User: How does this nanobody sit on its target, a MarR family transcriptional regulator from Georgenia?

Target: MSDPRWLSPVERETWLSISELVTTLQGALDTRLQQHAGVTFYEYMVMAMLSEHDDRTLQLSELAELTSGSLSRLSHVLTRLERHGWVVRERSPLNPRARIATLTDEGLEKVEQTAPAHVRDVRELVFDAIAPEDVPELARILAPVLDRARPPGRRVRTGRGLGVR

Starting design: EVQLVESGGGLVQPGGSLRLSCAASGFKVSDGYMSWVRQAPGKGLEWIGRILARDRTEYNPSLQSLVTISRDNSKNTLYLQMNSLRAEDTATYYCARSRLFSETDFAYWGQGTTVTVSS

Reply: With each chain numbered sequentially, CDR1 meets the target loop around D55, and CDR2 lies against the helix bearing target L108, E109 and E112. CDR3 sets L100 and F101 against helical target residues including Y44, A48, V111 and V119. All structures and effects here are computed, not measured.

User: The first round is D31N+F101Y+E103K. Binder D31 sits against target D55, F101 touches target Y44, A115, H118 and V119, and E103 has no lasting contact. Good or bad for binding?

Reply: Good, by prediction, so this becomes the working design. N31 hydrogen-bonds to target D55, Y101 keeps the same neighbours, K103 stays free, and binder Y108 gains a hydrogen bond to target D54. Relieving repulsion between aspartates may help, though no mutation is isolated.

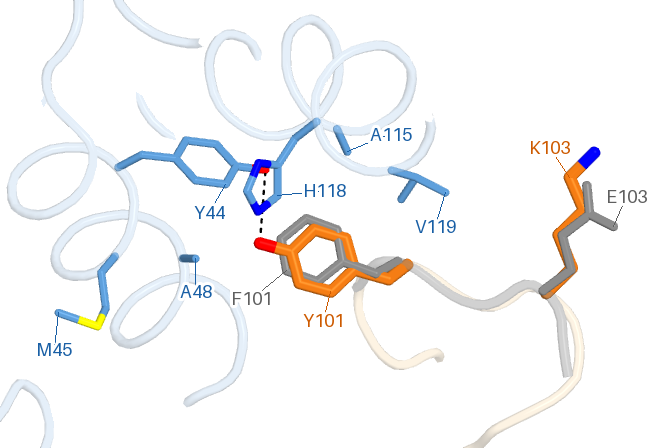
F101Y+E103K with target Y44, H118 and V119, showing old side chains in gray, new ones in orange and target residues in blue. These views use one predicted model apiece and draw its polar contacts as dashes; the text counts only contacts that most of the models share.

User: Does N31P+Y33N+R97Y impair binding? N31 bonds to target D55 and R56, Y33 rests on target L108 and E112, and R97 forms a salt bridge with target D54.

Reply: Yes, predicted binding is severely impaired. No reliable pose emerges. Losing those contacts could be responsible, but the mutations' effects cannot be separated.

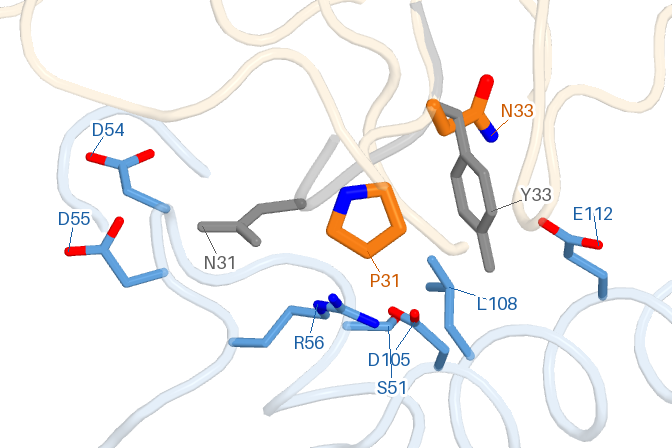
N31P+Y33N laid onto the earlier pose, with target D55, R56, L108 and E112.

User: Binder A53 touches target L108 and E109, and its backbone bonds to target E112. Which binds more tightly, A53K or the working design?

Reply: The working design, by a wide predicted margin. The variant cannot be placed with confidence. Despite the acids nearby, a long, charged side chain may fit poorly against target L108.

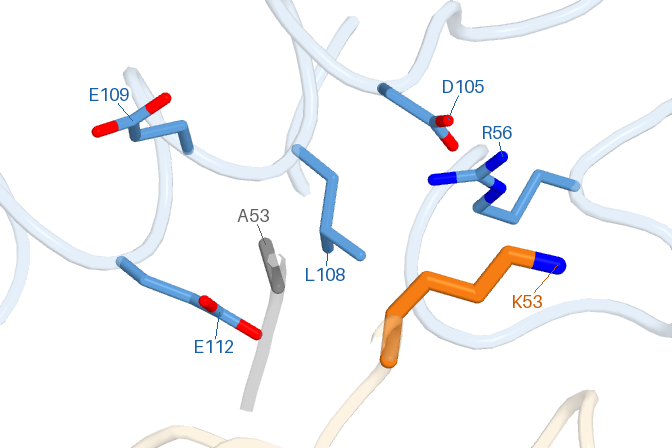
A53K with target D105, L108, E109 and E112.

User: True or false: A53I, replacing that same alanine, weakens binding.

Reply: False; predicted binding barely shifts, and alanine stays. I53 keeps the contacts and adds packing against target D105 and E112. Some bulk evidently fits, suggesting that lysine's problem is charge or length.

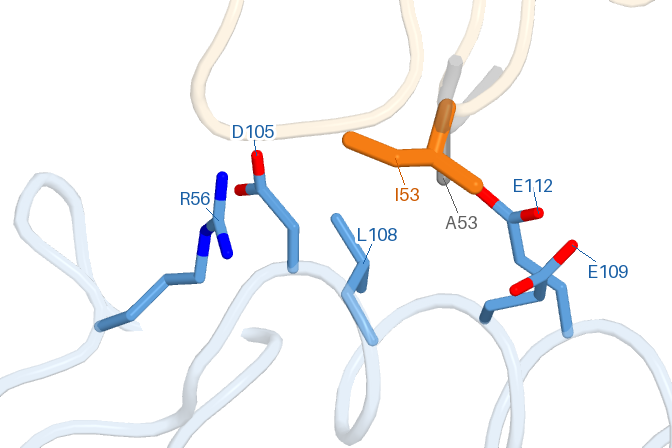
A53I with target D105, L108, E109 and E112.

User: Is complex formation favoured by R97N+R99P+A107S? R97 bonds to target H53 and D54, while R99 and A107 only graze the target around R160.

Reply: It is strongly disfavoured in the prediction, with no dependable pose. A lost salt bridge or a proline distorting CDR3 could each contribute.

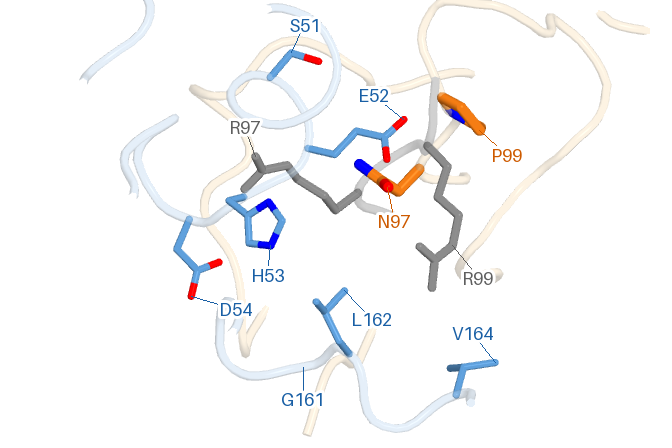
R97N+R99P with target E52, H53 and D54.

User: Is N31D+L52F+L100H harmful or helpful? N31 bonds to target D55, L52 touches target E112, and L100 nestles among target A48, E52 and V111.

Reply: Very harmful, the prediction suggests, and no clear pose forms. Polar histidine may suit leucine's site poorly, although the restored negative charge and larger F52 are also suspects.

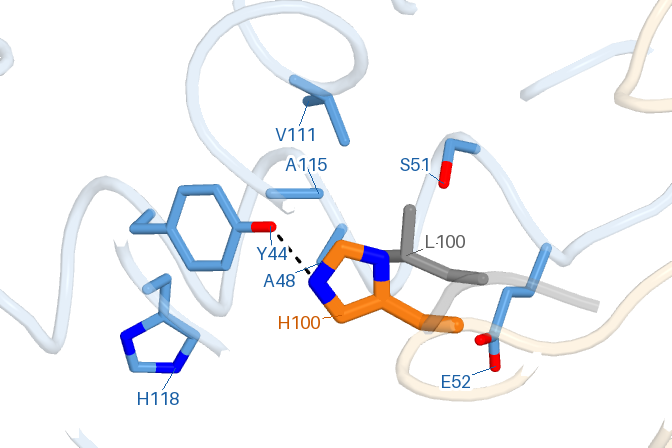
L100H with target A48, E52 and V111.

User: Binder R99 only brushes target E52, R160 and G161. Is R99Y good or bad for binding?

Reply: Very bad, as modelled. Y99 settles against target E52, while binder L100 loses target A48 and E52 and shifts toward target E112 and A115. The ring seems to dislodge its neighbour.

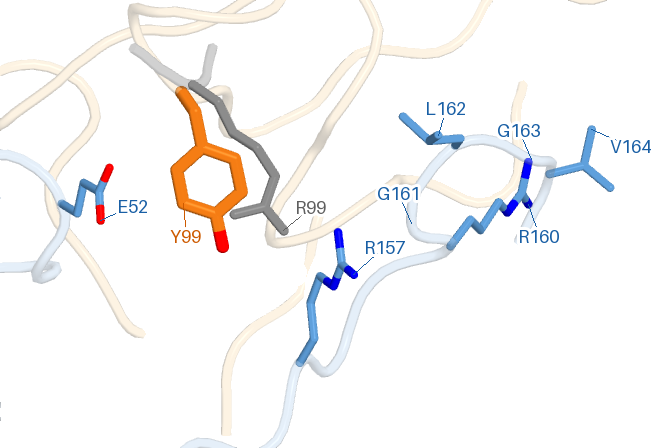
R99Y with target E52, R160 and G161.

User: Does Y101N impair binding? The tyrosine lies against target Y44, A115, H118 and V119.

Reply: Yes, the predicted loss is large, and the pose becomes uncertain. Asparagine is probably too small and polar for this largely hydrophobic pocket.

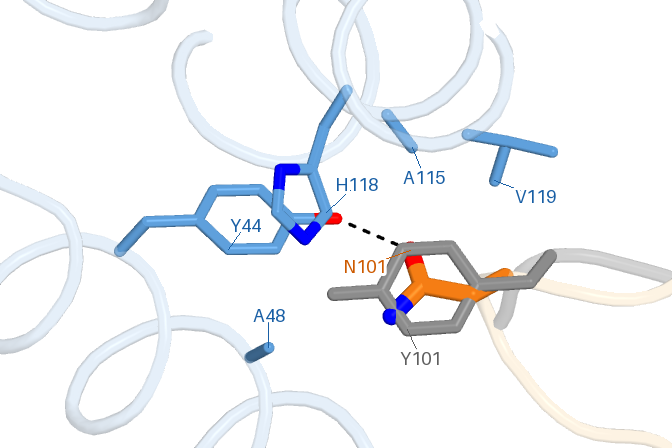
Y101N with target Y44, A115, H118 and V119.

User: Compare K28R+L100V+Y108W with the working design. K28 has no stable contact, L100 touches target A48, E52 and V111, and Y108 bonds to target D54. Which binds more tightly?

Reply: The working design is predicted to, by far. The variant has no convincing placement. Valine may be too short, or tryptophan may disrupt the bond to target D54.

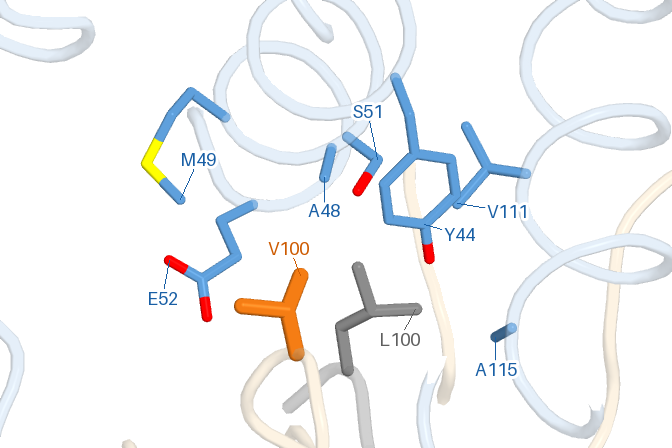
L100V with target A48, E52 and V111.

User: True or false: Y101H, replacing the tyrosine beside target Y44 and V119, weakens binding.

Reply: False; predicted binding strengthens, and this becomes the working design. H101 retains the pocket contacts and adds a hydrogen bond to target Y44. A smaller aromatic ring may fit more comfortably.

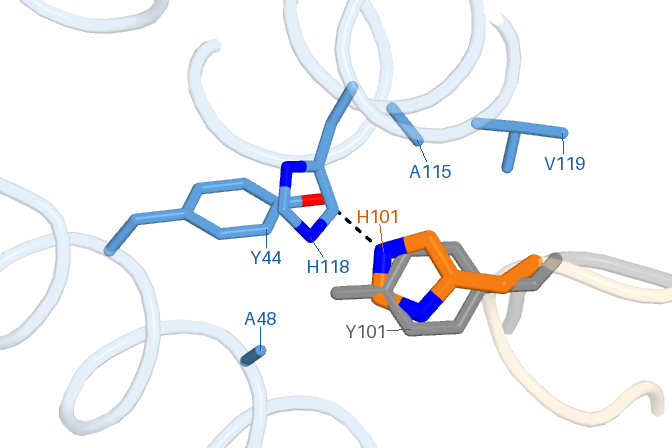
Y101H with target Y44, A115, H118 and V119.

User: Does N31Y+R56S+D105G favour complex formation? Binder N31 now bonds to target D54 and R56. The binder's own R56 forms salt bridges with target E109 and E112, and its D105 skims target L162.

Reply: Formation is predicted to be disfavoured. Y31 rests on target D55 and R56 without those hydrogen bonds, and S56 and G105 make no lasting contact. The lost polar interactions plausibly outweigh the new packing.

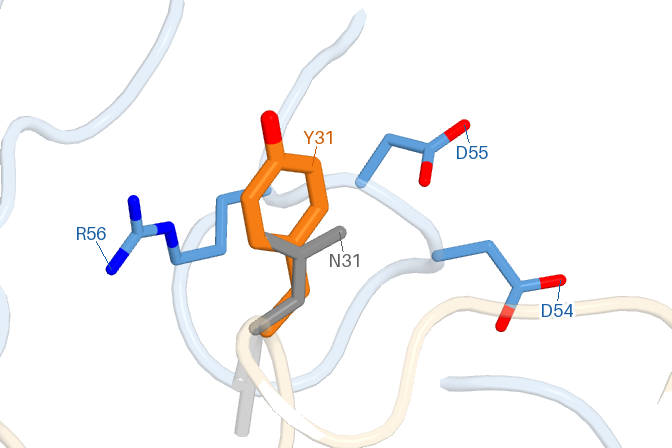
N31Y with target D54, D55 and R56.

User: Is H101I harmful or helpful? The histidine occupies the pocket and bonds to target Y44.

Reply: Very harmful, according to the prediction. I101 touches only target V119, and binder L100 loses packing against target E52. A branched side chain apparently cannot replace a flat ring here.

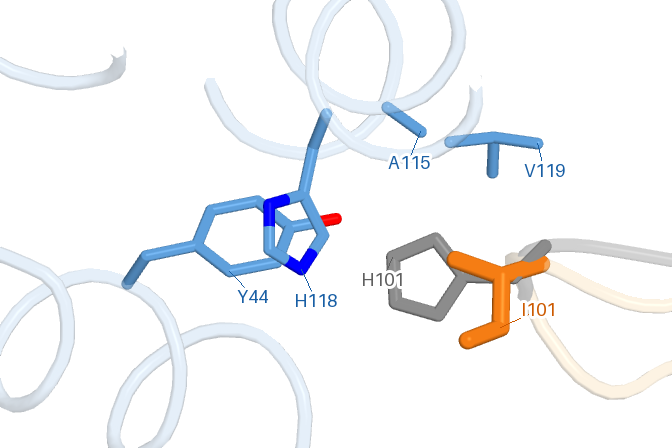
H101I with target Y44, H118 and V119.

User: And H101F, replacing that same histidine: good or bad?

Reply: Neither, computationally, so histidine stays. F101 lacks the hydrogen bond but covers the pocket and reaches target M45. The ring therefore seems more important than the bond.

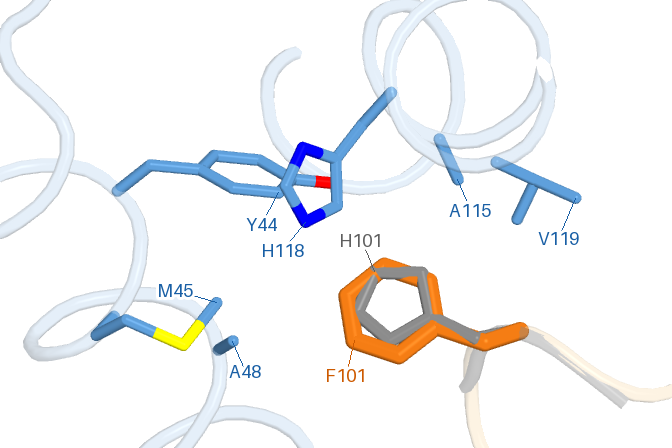
H101F with target Y44, M45, H118 and V119.

User: Does Y33M impair binding? Y33 makes both packing contacts and hydrogen bonds with target L108 and E112.

Reply: No, it improves predicted binding and joins the working design. M33 keeps only the packing against target E112, so the contacts do not explain the gain.

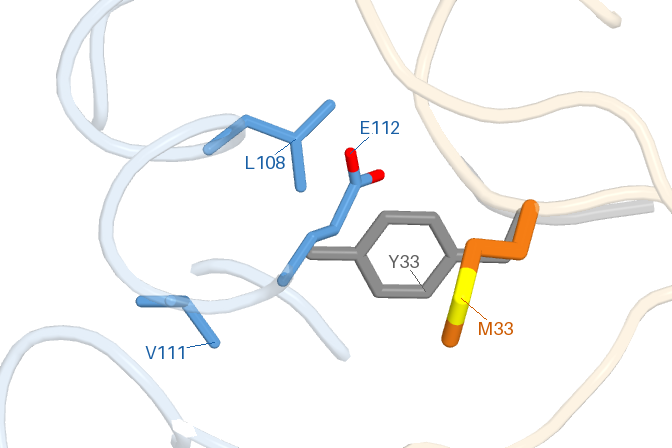
Y33M with target L108, V111 and E112.

User: Binder F27 leans on target D54. Which binds more tightly, F27M or the working design?

Reply: Neither; they look equivalent in the prediction, and F27 stays. M27 has no persistent contact, suggesting that this packing contributes little.

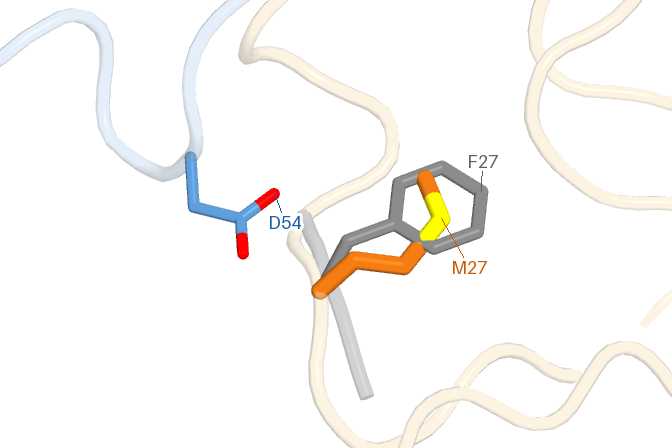
F27M with target D54.

User: True or false: G26R weakens binding. The glycine just grazes target D54.

Reply: False; computed binding hardly moves, and glycine stays. Binder R97 gains a hydrogen bond to the backbone of target S51, but R26 finds no steady partner, probably because it lies outside the interface.

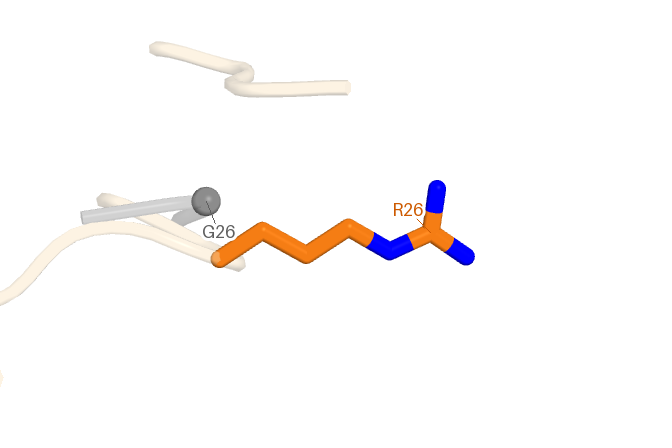
G26R, with no target residue close enough to be drawn.

User: Which design comes out best overall?

Reply: The one carrying D31N+Y33M+F101H+E103K. Its predicted binding is far better than the starting design's, with moderate confidence in the modelled interface.

Final design: EVQLVESGGGLVQPGGSLRLSCAASGFKVSNGMMSWVRQAPGKGLEWIGRILARDRTEYNPSLQSLVTISRDNSKNTLYLQMNSLRAEDTATYYCARSRLHSKTDFAYWGQGTTVTVSS

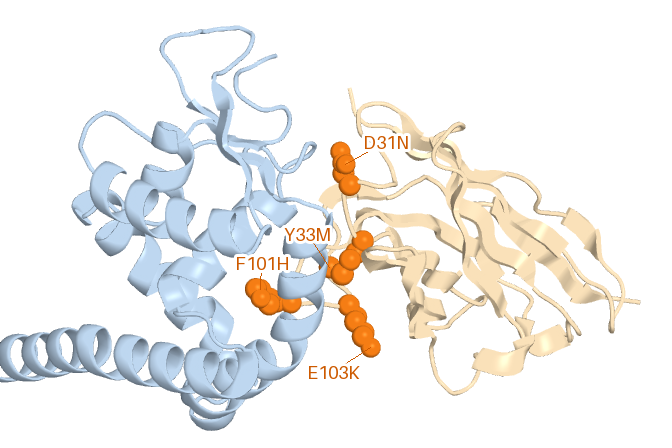
The whole final complex, with the target pale blue, the binder pale orange and the side chains changed by D31N+Y33M+F101H+E103K as orange spheres.

User: What does this target want from a binder?

Reply: The predictions favour a CDR3 anchor, with leucine at 100 against target A48 and V111, and a flat ring at 101, preferably histidine or phenylalanine, among target Y44, A115, H118 and V119. In CDR2, they favour alanine or isoleucine at 53, and the best design has binder R54 and R56 pairing with the acidic patch at target E109 and E112. Methionine is preferred to tyrosine at binder position 33. Neutral N31, along with R97 and Y108, appears to suit the target's acidic loop, though these are only changed in combination with other mutations.

The predictions argue against lysine at binder position 53, tyrosine at 99, where it seems to displace L100, and giving up the ring at 101.